# Design review: an antibody Fv against a SpoVT-AbrB domain-containing protein

This site poses a mixed chemical problem. Small hydrophobic strand residues (Ala81, Val83, Val97, Ala100) lie close to acidic ones (Glu43, Asp45, Glu87, Asp93), with a basic residue, Arg50, among them and loops carrying Pro48, Pro79 and Tyr95 around them. A binder has to cover the greasy surface, answer the acids and avoid crowding the arginine.

The target is a SpoVT-AbrB domain-containing protein from Erythrobacteraceae, and the sequence shown may be only one domain of it. Every structure and every verdict below was computed; nobody has measured whether any of these antibodies binds.

Target sequence: MANHTITASSITVHGRGSLILPFKLRLENGDQIDISARPIFFEVDGVPIREQLLPDPADPLGLILTLERTQIITLGTAPCAFVFVDERRSQEDIYEVLWAGTINRSGYVGTPDEVAG

Starting Fv, heavy chain (VH) then light chain (VL): VH: EVQLQESGPSLVKPSQTLSLTCSVTGDSITSFFSSWIRKFPGNKLEYMGYILNEDFTYYHPSLKSRISITRDTSKNQHYLQLSSVTTEDTATYYCANNFNRYWGEGTLVTVSA VL: DIVLTQSPATLSVTPGDSVSLSCRASQSLLFNLHWYQQKSHESPRLLIKYTDVRQSGIPSRFSGSGSGTDFTLSINSVETEDFGMYFCQQSYRRPRTFGGGTKLEIK

Predicted structure:
């Protein structure tokens, strides 16, 4: 049940349910890079969201981000910055940002009791 | 090894614009938030804001009307501009990257007539 | 704005002592509380992020704990290089705010 919109620089969540996002990385020639063993984290500024991406059962080369309802409801309509960070070289003090943008929840989410974030 | 260094004037007159440059080596400024933090006399720290990319900046609400944070990715530099300064803006200014893991050495800016 | 209150303001200890530094928040933060060290004439250094995640290169004698409004930085067997200022910082709500600091000094 997809309840979100993604652009090159944004994620907009349209409901209060969990968010499930497959995450893939490709070379310029289109070949998929095997990231399945990489420690990739999703972090959002200004809300309590930090999640490690987990193996995607549908894609042996990729990962999946799952945000639970309790995390989604912490998002408000104002955009917050997010990053996906590859931490495999963190012992070398290297943190590679794979994708960055803004995330928000749309102003109407289908219930009259929306908790503002 | 990631290194950051602030540069700019150490003395600014009231009502002028404070302009600082952060030069970054050892990592790309596109990898993380590029942020500015200042430390007032008395050890009080204030997070001034950051630039994520050209489409998104975040500024402390008390500074929003007079702050600008920008970057030049080709020079691997990011910049702070703070307009209409007063003596209350006297502080040590730090640039920081990578969720504030890497900080510059800091530069003291004094605002006085 | 979320106010962070650090206590004590100054903590005087002998090397080898174990200490705890407190950071209390004006509202619940869940886990979004971070700790920095600033030694004399140096820039701040991130020690712990997200309550208890020790950063690369930080000695294991440093640890963080807490939840909600009460957070603690613990230093087990203080070494001479540990003296300096310690700040907590929250990223739960914007604006990000810092505590007033605890000075750890030699007795």
């Amino acid at each position: 049940m997809a309840n979100h919109t993604i652009t090159a620089s944004s994620i907009t969540v349209h409901g209060r349910g969990s968010l499930i996002l497959p995450f893939k990385l490709r070379l310029e020639n289109g070949d998929q890079i095997d990231i399945s063993a990489r420690p990739i984290f999703f972090e959002v500024d200004g809300v309590p969201i930090r999640e490690q991406l987990l193996p995607d059962p549908a894609d042996p080369l990729g990962l999946i981000l799952t945000l639970e309802r309790t995390q989604i409801i912490t998002l408000g309509t104002a955009p917050c910055a997010f990053v996906f960070v590859d931490e495999r070289r963190s012992q070398e003090d290297i943190y590679e940002v794979l994708w960055a943008g803004t995330i928000n929840r749309s102003g109407y989410v289908g219930t009259p009791d929306e908790v503002a974030g | 090894e990631v290194q950051l260094q602030e540069s700019g004037p150490s003395l600014v007159k009231p009502s002028q614009t404070l302009s600082l440059t952060c030069s970054v080596t050892g990592d790309s400024i596109t990898s993380f938030f590029s942020s500015w933090i200042r430390k007032f006399p008395g050890n009080k720290l204030e997070y001034m804001g950051y630039i994520l990319n050209e489409d998104f900046t975040y500024y402390h609400p008390s500074l929003k009307s007079r702050i600008s944070i920008t970057r030049d990715t080709s020079k691997n530099q990011h910049y702070l501009q703070l307009s209409s300064v007063t003596t209350e803006d006297t502080a040590t200014y730090y640039c920081a990257n990578n969720f504030n893991r890497y900080w510059g050495e800091g530069t003291l800016v004094t605002v006085s007539a | 704005d979320i106010v962070l209150t650090q206590s004590p303001a100054t903590l005087s200890v002998t090397p080898g002592d174990s200490v705890s530094l407190s950071c209390r928040a004006s509202q619940s933060l869940l886990f979004n509380l971070h700790w920095y060290q600033q030694k004399s004439h140096e820039s701040p250094r991130l020690l712990i992020k997200y309550t208890d995640v020790r950063q690369s290169g930080i000695p294991s004698r440093f640890s963080g704990s807490g939840s909600g409004t009460d957070f603690t930085l613990s230093i087990n067997s203080v070494e001479t290089e540990d003296f300096g200022m310690y700040f907590c910082q929250q990223s739960y709500r914007r604006p990000r705010t810092f505590g007033g600091g605890t000075k750890l000094e030699i007795k």

Residues are numbered sequentially along each chain as shown. In the starting model, VH Phe33 and Phe99 packed on the target's Val83, VH Leu52 on Ala100 and Gly101, and VH Phe56 on Pro79 and Thr102. VL Arg96 formed a salt bridge with Asp45, and VL Tyr50 packed on Glu43 and Arg50. Each design below altered the parent sequence, meaning the best predicted binder up to that point.

## VH F32Y/F33S with VL S91Y

The first design changed two neighbors in CDR-H1 and one residue in CDR-L3. VH Phe32 had packed on the target's Val97, and VH Phe33 on Ala81 and Val83. VL Ser91 had paired backbone to backbone with Gly46.

The triple mutant was a much poorer predicted binder, so the starting Fv remained the parent sequence. The model gave no reliable placement for the new side chains, leaving no contacts to interpret. Serine at VH 33 offers far less hydrophobic surface than phenylalanine, which may have contributed, but the three substitutions were never separated.

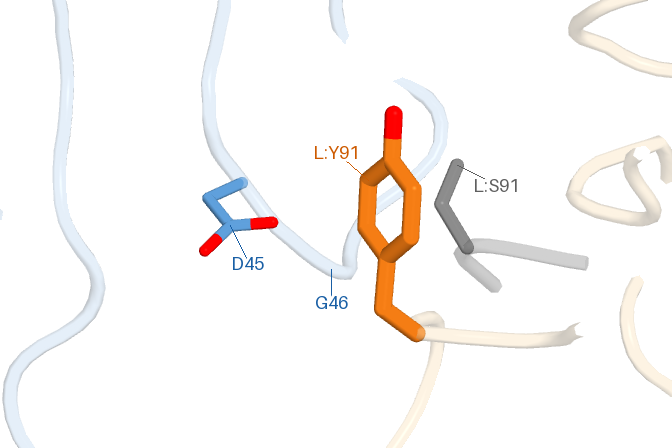
VL S91Y near target residues Asp45 and Gly46, with the old side chain in gray, the new one in orange and the target in blue. Only one of the repeated predictions is pictured each time, with dashes for its possible hydrogen bonds; the description keeps to bonds found in a majority of the models.

## VH F99K with VL S56H/S91N

Here VH Phe99, in CDR-H3, had packed on Val83. The side chain of VL Ser56, in CDR-L2, had hydrogen-bonded to the backbone of Ser90, and VL Ser91 had its backbone pairing with Gly46.

This design was predicted to bind worse, and the parent sequence stood. That happened despite a longer list of polar contacts. VH Lys99 formed salt bridges with Glu43 and Glu87, VL His56 moved to Gln91, and VL Asn91 kept the Gly46 pairing while adding bonds to Asp45 and Val47. One plausible cost is that Lys99 gave up the hydrophobic contact with Val83 and brought its positive charge close to the target's Arg50.

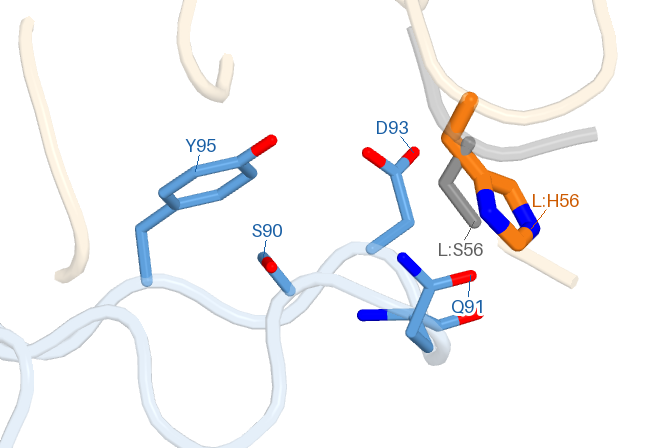
VL S56H near target residues Ser90, Gln91, Asp93 and Tyr95.

## VH S31R

This was a lone substitution in CDR-H1. VH Ser31 had sat near Val97 with only marginal contact.

The change was predicted to improve binding, and S31R entered the parent sequence. VH Arg31 reached the target's Glu96 and formed a salt bridge. Because nothing else was altered, the predicted gain belongs to this residue, and the likely reason is simple: a positive side chain now met an acid that the small, neutral serine had left unanswered.

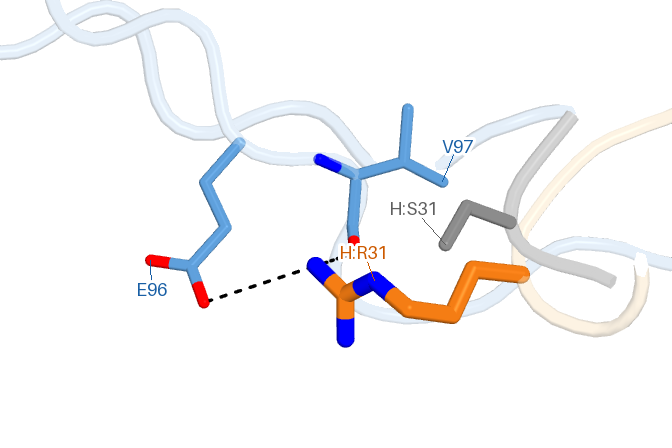
VH S31R near target residues Glu96 and Val97.

## VH F33I with VL L30D/Y92L

VH Phe33 still packed on Ala81 and Val83. In the light chain, Leu30 of CDR-L1 packed on Pro48, while Tyr92 of CDR-L3 packed on Pro48 and paired through its backbone with Val47.

The combination was a better predicted binder, and all three substitutions were carried forward. VH Ile33 kept Val83 but not Ala81. VL Asp30 still packed on Pro48, and VL Leu92 packed on both Val47 and Pro48, though its backbone pairing was no longer seen. Nearby, VL Phe31 gained Ile49, while VH Phe99 lost Val83. Leucine's compact hydrophobic side chain may suit the Val47 and Pro48 surface, but the gain cannot be assigned to any one of the three.

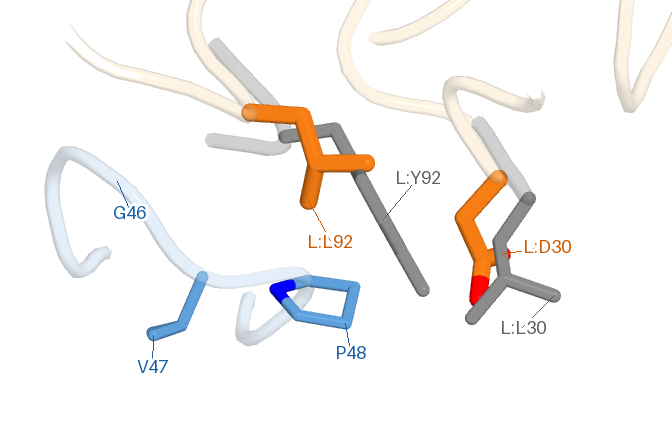
VL Y92L and L30D near target residues Gly46, Val47 and Pro48.

## VH R31N/I33L with VL R94F

In the updated parent sequence, the side chain of VH Arg31 hydrogen-bonded to the backbone of Val97, and VH Ile33 packed on Val83. VL Arg94, in CDR-L3, made only glancing contact with Asp45, Pro79 and Cys80.

Together these substitutions were predicted to impair binding, and none was kept. VH Asn31 packed on Val97, VH Leu33 shifted to Ala81, and VL Phe94 stayed marginal. VH Phe99 regained Val83, yet VL Phe31 lost Ile49. Asparagine lacks the positive charge that arginine offers near Glu96, which would agree with the earlier gain from S31R, although two other changes were made alongside it.

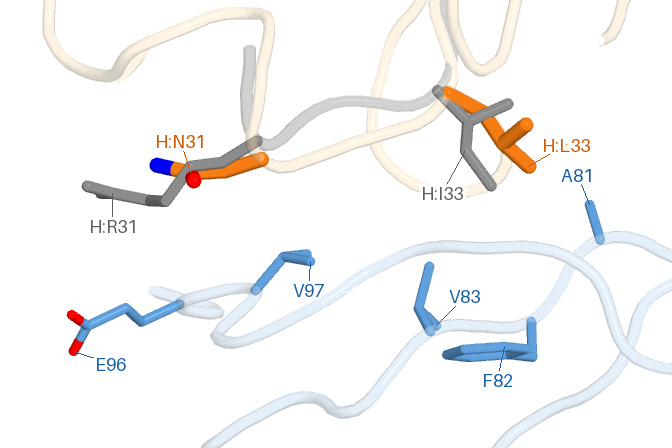
VH R31N and I33L near target residues Ala81, Phe82, Val83, Glu96 and Val97.

## VH F56S/N98M/R101G

All three changes fell in the heavy chain. Phe56, in CDR-H2, packed on Pro79 and Thr102. In CDR-H3, Asn98 packed on Tyr95 and Val97, and Arg101 packed on Tyr95.

The result was a poorer predicted binder, and the parent sequence was unchanged. Ser56 and Gly101 made no lasting contact with the target, while Met98 turned to Asp45. VH Leu52 exchanged Ala100 and Gly101 for Thr102, and VH Tyr50 lost Ala81. Serine and glycine are probably too small to replace the surfaces that phenylalanine and arginine had supplied.

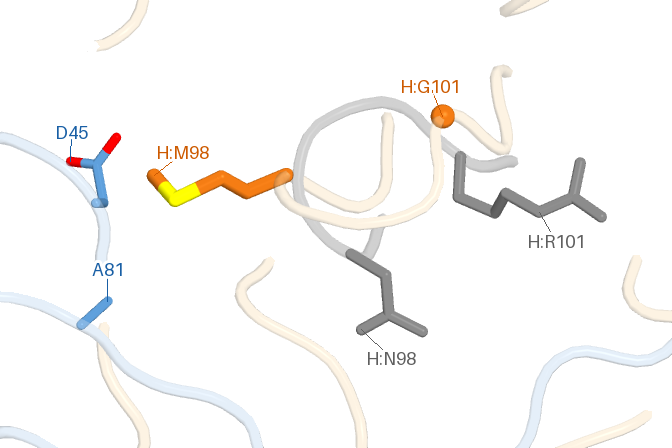
VH N98M and R101G near target residues Asp45 and Ala81.

## VH F99M with VL Y50R/R96S

VH Phe99 now packed on Asp45. VL Tyr50, in CDR-L2, packed on Glu43 and the target's Arg50, and VL Arg96, in CDR-L3, held its salt bridge with Asp45.

Predicted binding was much worse, and the parent sequence carried on as before. None of the three new side chains could be placed with confidence. Serine at VL 96 has no charge with which to answer Asp45, a likely part of the loss, but the design does not isolate it from the other two changes.

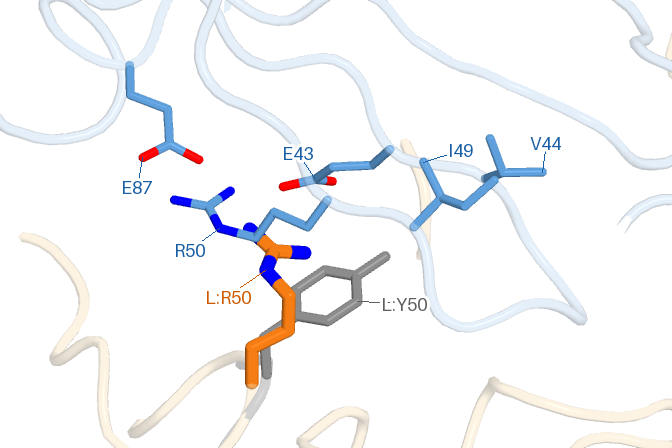
VL Y50R near target residues Glu43, Val44, Ile49, Arg50 and Glu87.

## VL N32R

This single substitution sat in CDR-L1, where the side chain of VL Asn32 hydrogen-bonded to the backbone of Val47.

It alone was predicted to impair binding severely, so asparagine stayed. VL Arg32 actually made more contacts, bonding to the backbone of Val44, Val47 and Ile49 and packing on Pro48. Around it, however, VL Asp30 lost Pro48, VL Phe31 lost Ile49 and VL Val53 lost Arg50. The much larger side chain may have gained its own contacts at its neighbors' expense.

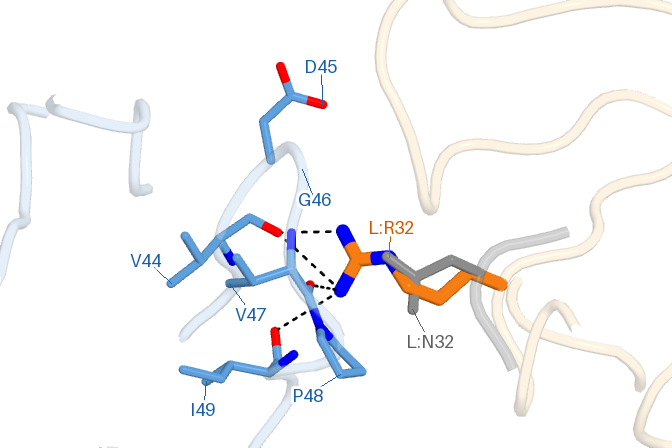
VL N32R near target residues Val44, Asp45, Gly46, Val47, Pro48 and Ile49.

## VH I29L with VL R54Y/R96K

Neither VH Ile29, in CDR-H1, nor VL Arg54, in CDR-L2, had a stable contact with the target. VL Arg96 had its salt bridge with Asp45.

This design was predicted to bind better, and its three substitutions joined the parent sequence. VL Lys96 preserved the salt bridge, as expected when one positive side chain replaces another. VH Leu29 and VL Tyr54 still did not engage the target steadily. Elsewhere, the side chain of VH Asn98 bonded to the backbone of Tyr95, and VH Phe99 returned to Val83. These contacts do not show which substitution mattered.

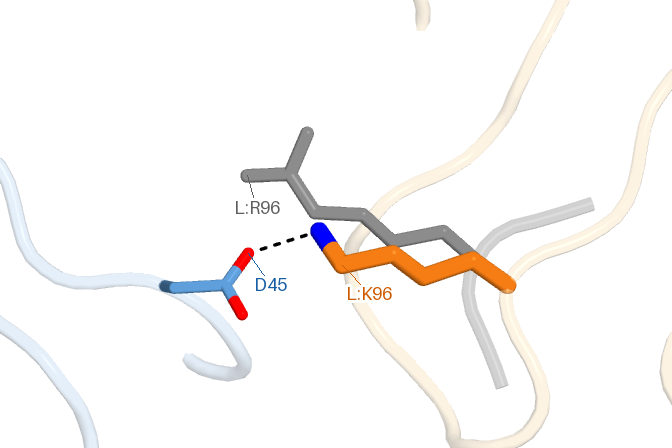
VL R96K near target residue Asp45.

## VH I33W/R101M with VL Y50K

VH Ile33 packed on Val83, VH Arg101 on Tyr95, and VL Tyr50 on Glu43 and the target's Arg50.

The outcome was a much poorer predicted binder, with no change to the parent sequence. Again the new side chains had no dependable positions. Lysine at VL 50, like the arginine tried there before, removes the aromatic ring that had packed on Glu43 and Arg50. That may be part of the cause, though the other two changes could matter as much.

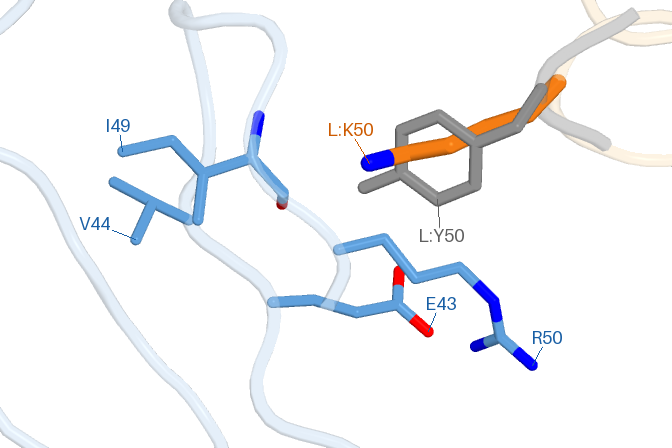
VL Y50K near target residues Glu43, Val44, Ile49 and Arg50.

## VH L52N/Y102W with VL S56E

VH Leu52, in CDR-H2, packed on Ala100 and Gly101. The side chain of VH Tyr102, in CDR-H3, hydrogen-bonded to the backbone of Asp93 and Tyr95. VL Ser56 packed on those same two residues, and its own backbone bonded to Tyr95.

Binding was predicted to be much worse, and the parent sequence was retained. VH Asn52 made only slight contact with Gly101 and Thr102, and VH Trp102 packed on Tyr95 without the former hydrogen bonds. VL Glu56 found a salt bridge with Arg89, but VH Tyr50 lost its bond to Asp45. Polar asparagine is likely a weaker match than leucine for the Ala100 and Gly101 surface.

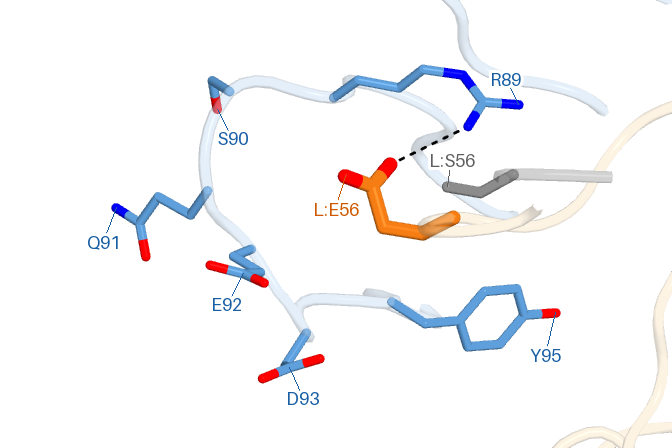
VL S56E near target residues Arg89, Ser90, Gln91, Glu92, Asp93 and Tyr95.

## VH F56S with VL D30G/F31K

VH Phe56 packed on Pro79 and Thr102, while VL Asp30 and Phe31 both packed on Pro48.

This was a much poorer predicted binder, and the parent sequence remained in place. The new side chains could not be located reliably. Serine at VH 56 had already appeared in one poorer design, and its lack of hydrophobic surface is a reasonable suspect, but both designs carried other changes too.

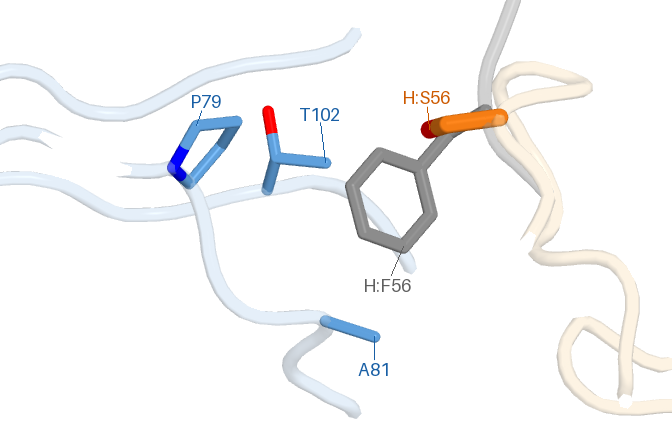
VH F56S near target residues Pro79, Ala81 and Thr102.

## VH F32H/Y102F with VL S91W

VH Phe32 now made only slight contact with Val97. VH Tyr102 held its bonds to the backbone of Asp93 and Tyr95, and VL Ser91 its backbone pairing with Gly46.

The substitutions were predicted to impair binding strongly, and none was adopted. VH His32 and Phe102 had no durable contact. VL Trp91 kept the Gly46 pairing, but VL Asp30 and Phe31 both lost Pro48. Phenylalanine has no hydroxyl with which to restore the hydrogen bonds of Tyr102, a probable contributor among the three.

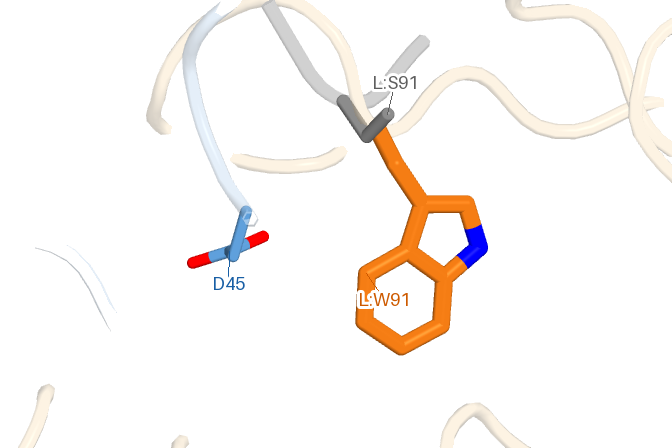
VL S91W near target residue Asp45.

## VH L52M/R101S/Y102S

In this heavy-chain design, Leu52 packed on Ala100 and Gly101, Arg101 packed on Tyr95, and Tyr102 bonded to the backbone of Asp93 and Tyr95.

It was predicted to bind much worse, leaving the parent sequence as it was. Met52 held Ala100 and Gly101 and added Ala81, so lost contact at that position does not explain the result. Ser101 and Ser102 touched nothing consistently, and VH Ile33 lost Val83. Two short serines probably could not span the distance that arginine and tyrosine had covered.

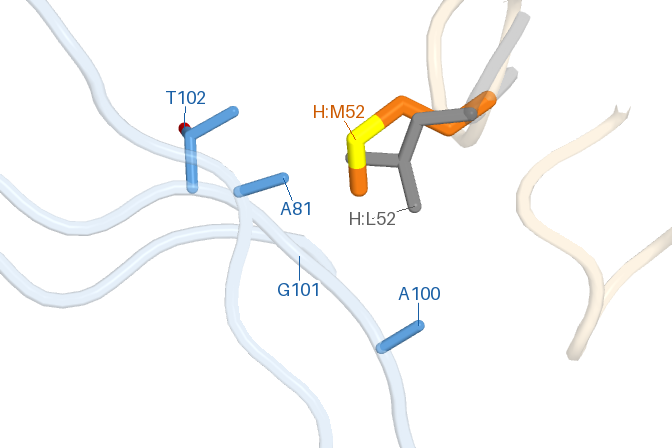
VH L52M near target residues Ala81, Ala100, Gly101 and Thr102.

## VH F32S/L52F with VL N32Y

VH Phe32 barely met Val97, VH Leu52 packed on Ala100 and Gly101, and the side chain of VL Asn32 bonded to the backbone of Val47.

The design was a far poorer predicted binder, and the parent sequence was not updated. No trustworthy placement emerged for the new residues. Tyrosine, like the arginine tested earlier at VL 32, is much bulkier than asparagine, which may be one source of trouble.

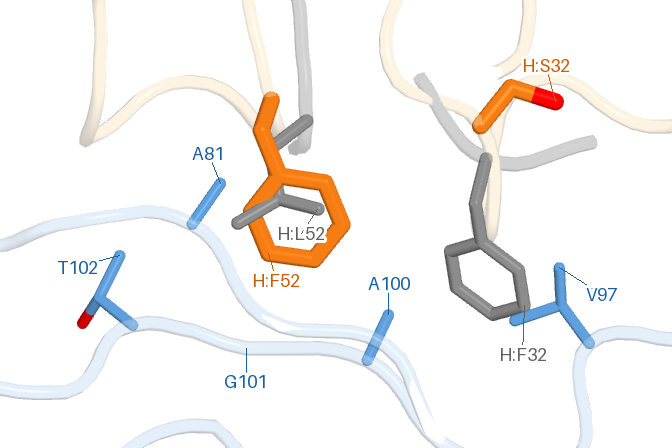
VH L52F and F32S near target residues Ala81, Val97, Ala100, Gly101 and Thr102.

## VH L29N/F32A with VL Y50T

VH Leu29 had no steady contact, VH Phe32 had a slight one with Val97, and VL Tyr50 packed on Glu43 and the target's Arg50.

Predicted binding fell sharply, and the parent sequence was kept. VH Asn29 hydrogen-bonded to Glu96 and VH Ala32 packed on Val97, yet VL Thr50 only grazed Arg50, and VL Ser56 lost its contacts with Tyr95. Threonine is small and has no aromatic ring, so it probably could not stand in for Tyr50.

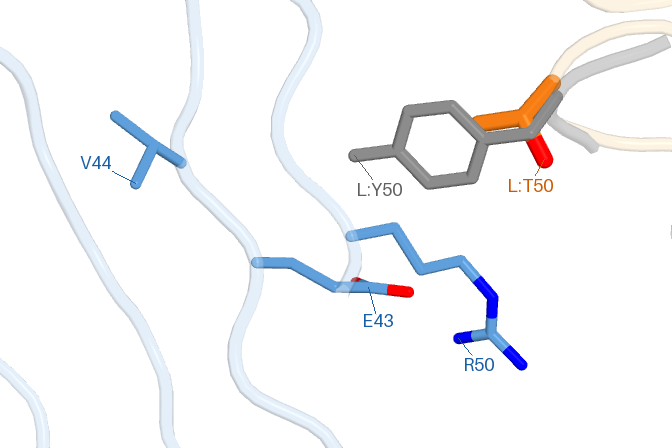
VL Y50T near target residues Glu43, Val44 and Arg50.

## The best predicted design

The overall best was the parent sequence formed with VH I29L and VL R54Y/R96K, which also carried VH S31R/F33I and VL L30D/Y92L. It was a much better predicted binder than the starting Fv.

Best Fv, VH then VL: VH: EVQLQESGPSLVKPSQTLSLTCSVTGDSLTRFISSWIRKFPGNKLEYMGYILNEDFTYYHPSLKSRISITRDTSKNQHYLQLSSVTTEDTATYYCANNFNRYWGEGTLVTVSA VL: DIVLTQSPATLSVTPGDSVSLSCRASQSLDFNLHWYQQKSHESPRLLIKYTDVYQSGIPSRFSGSGSGTDFTLSINSVETEDFGMYFCQQSLRRPKTFGGGTKLEIK

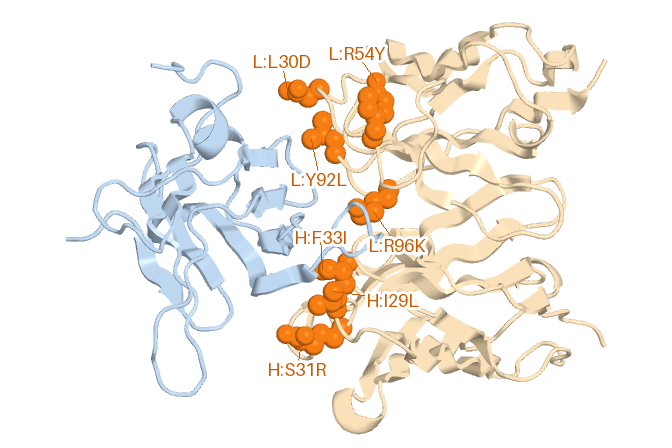
The whole complex, with the target in pale blue, the binder in pale orange and the side chains that differ from the start as orange spheres.

## What this target wants from a binder

The predictions favor a heavy chain that covers the strands with hydrophobic side chains: Ile33 and Phe99 on Val83, Leu52 on Ala100 and Gly101, and Phe56 on Pro79 and Thr102. Polar replacements at these positions appeared only in poorer designs, always with other changes. Hydrophobic character alone was not enough either, since designs with leucine or tryptophan at VH 33, or methionine or phenylalanine at VH 52, also fared worse.

Arginine at VH 31, close to Glu96, has the clearest support because it was tested alone. In CDR-H3, Arg101 and Tyr102 are best kept for their contacts with Tyr95 and Asp93; every replacement tried there came in a poorer design.

In the light chain, position 96 favors a positive side chain for Asp45, with lysine or arginine both able to form the salt bridge. Tyr50 should stay aromatic beside Glu43 and Arg50, as arginine, lysine and threonine all came in much poorer designs. Leu92 suits Val47 and Pro48, and the compact Asn32 should be left alone: arginine there was harmful by itself in the predictions. Above all, extra polar contacts should not be taken as proof of progress, because several designs gained them and were still predicted to bind worse.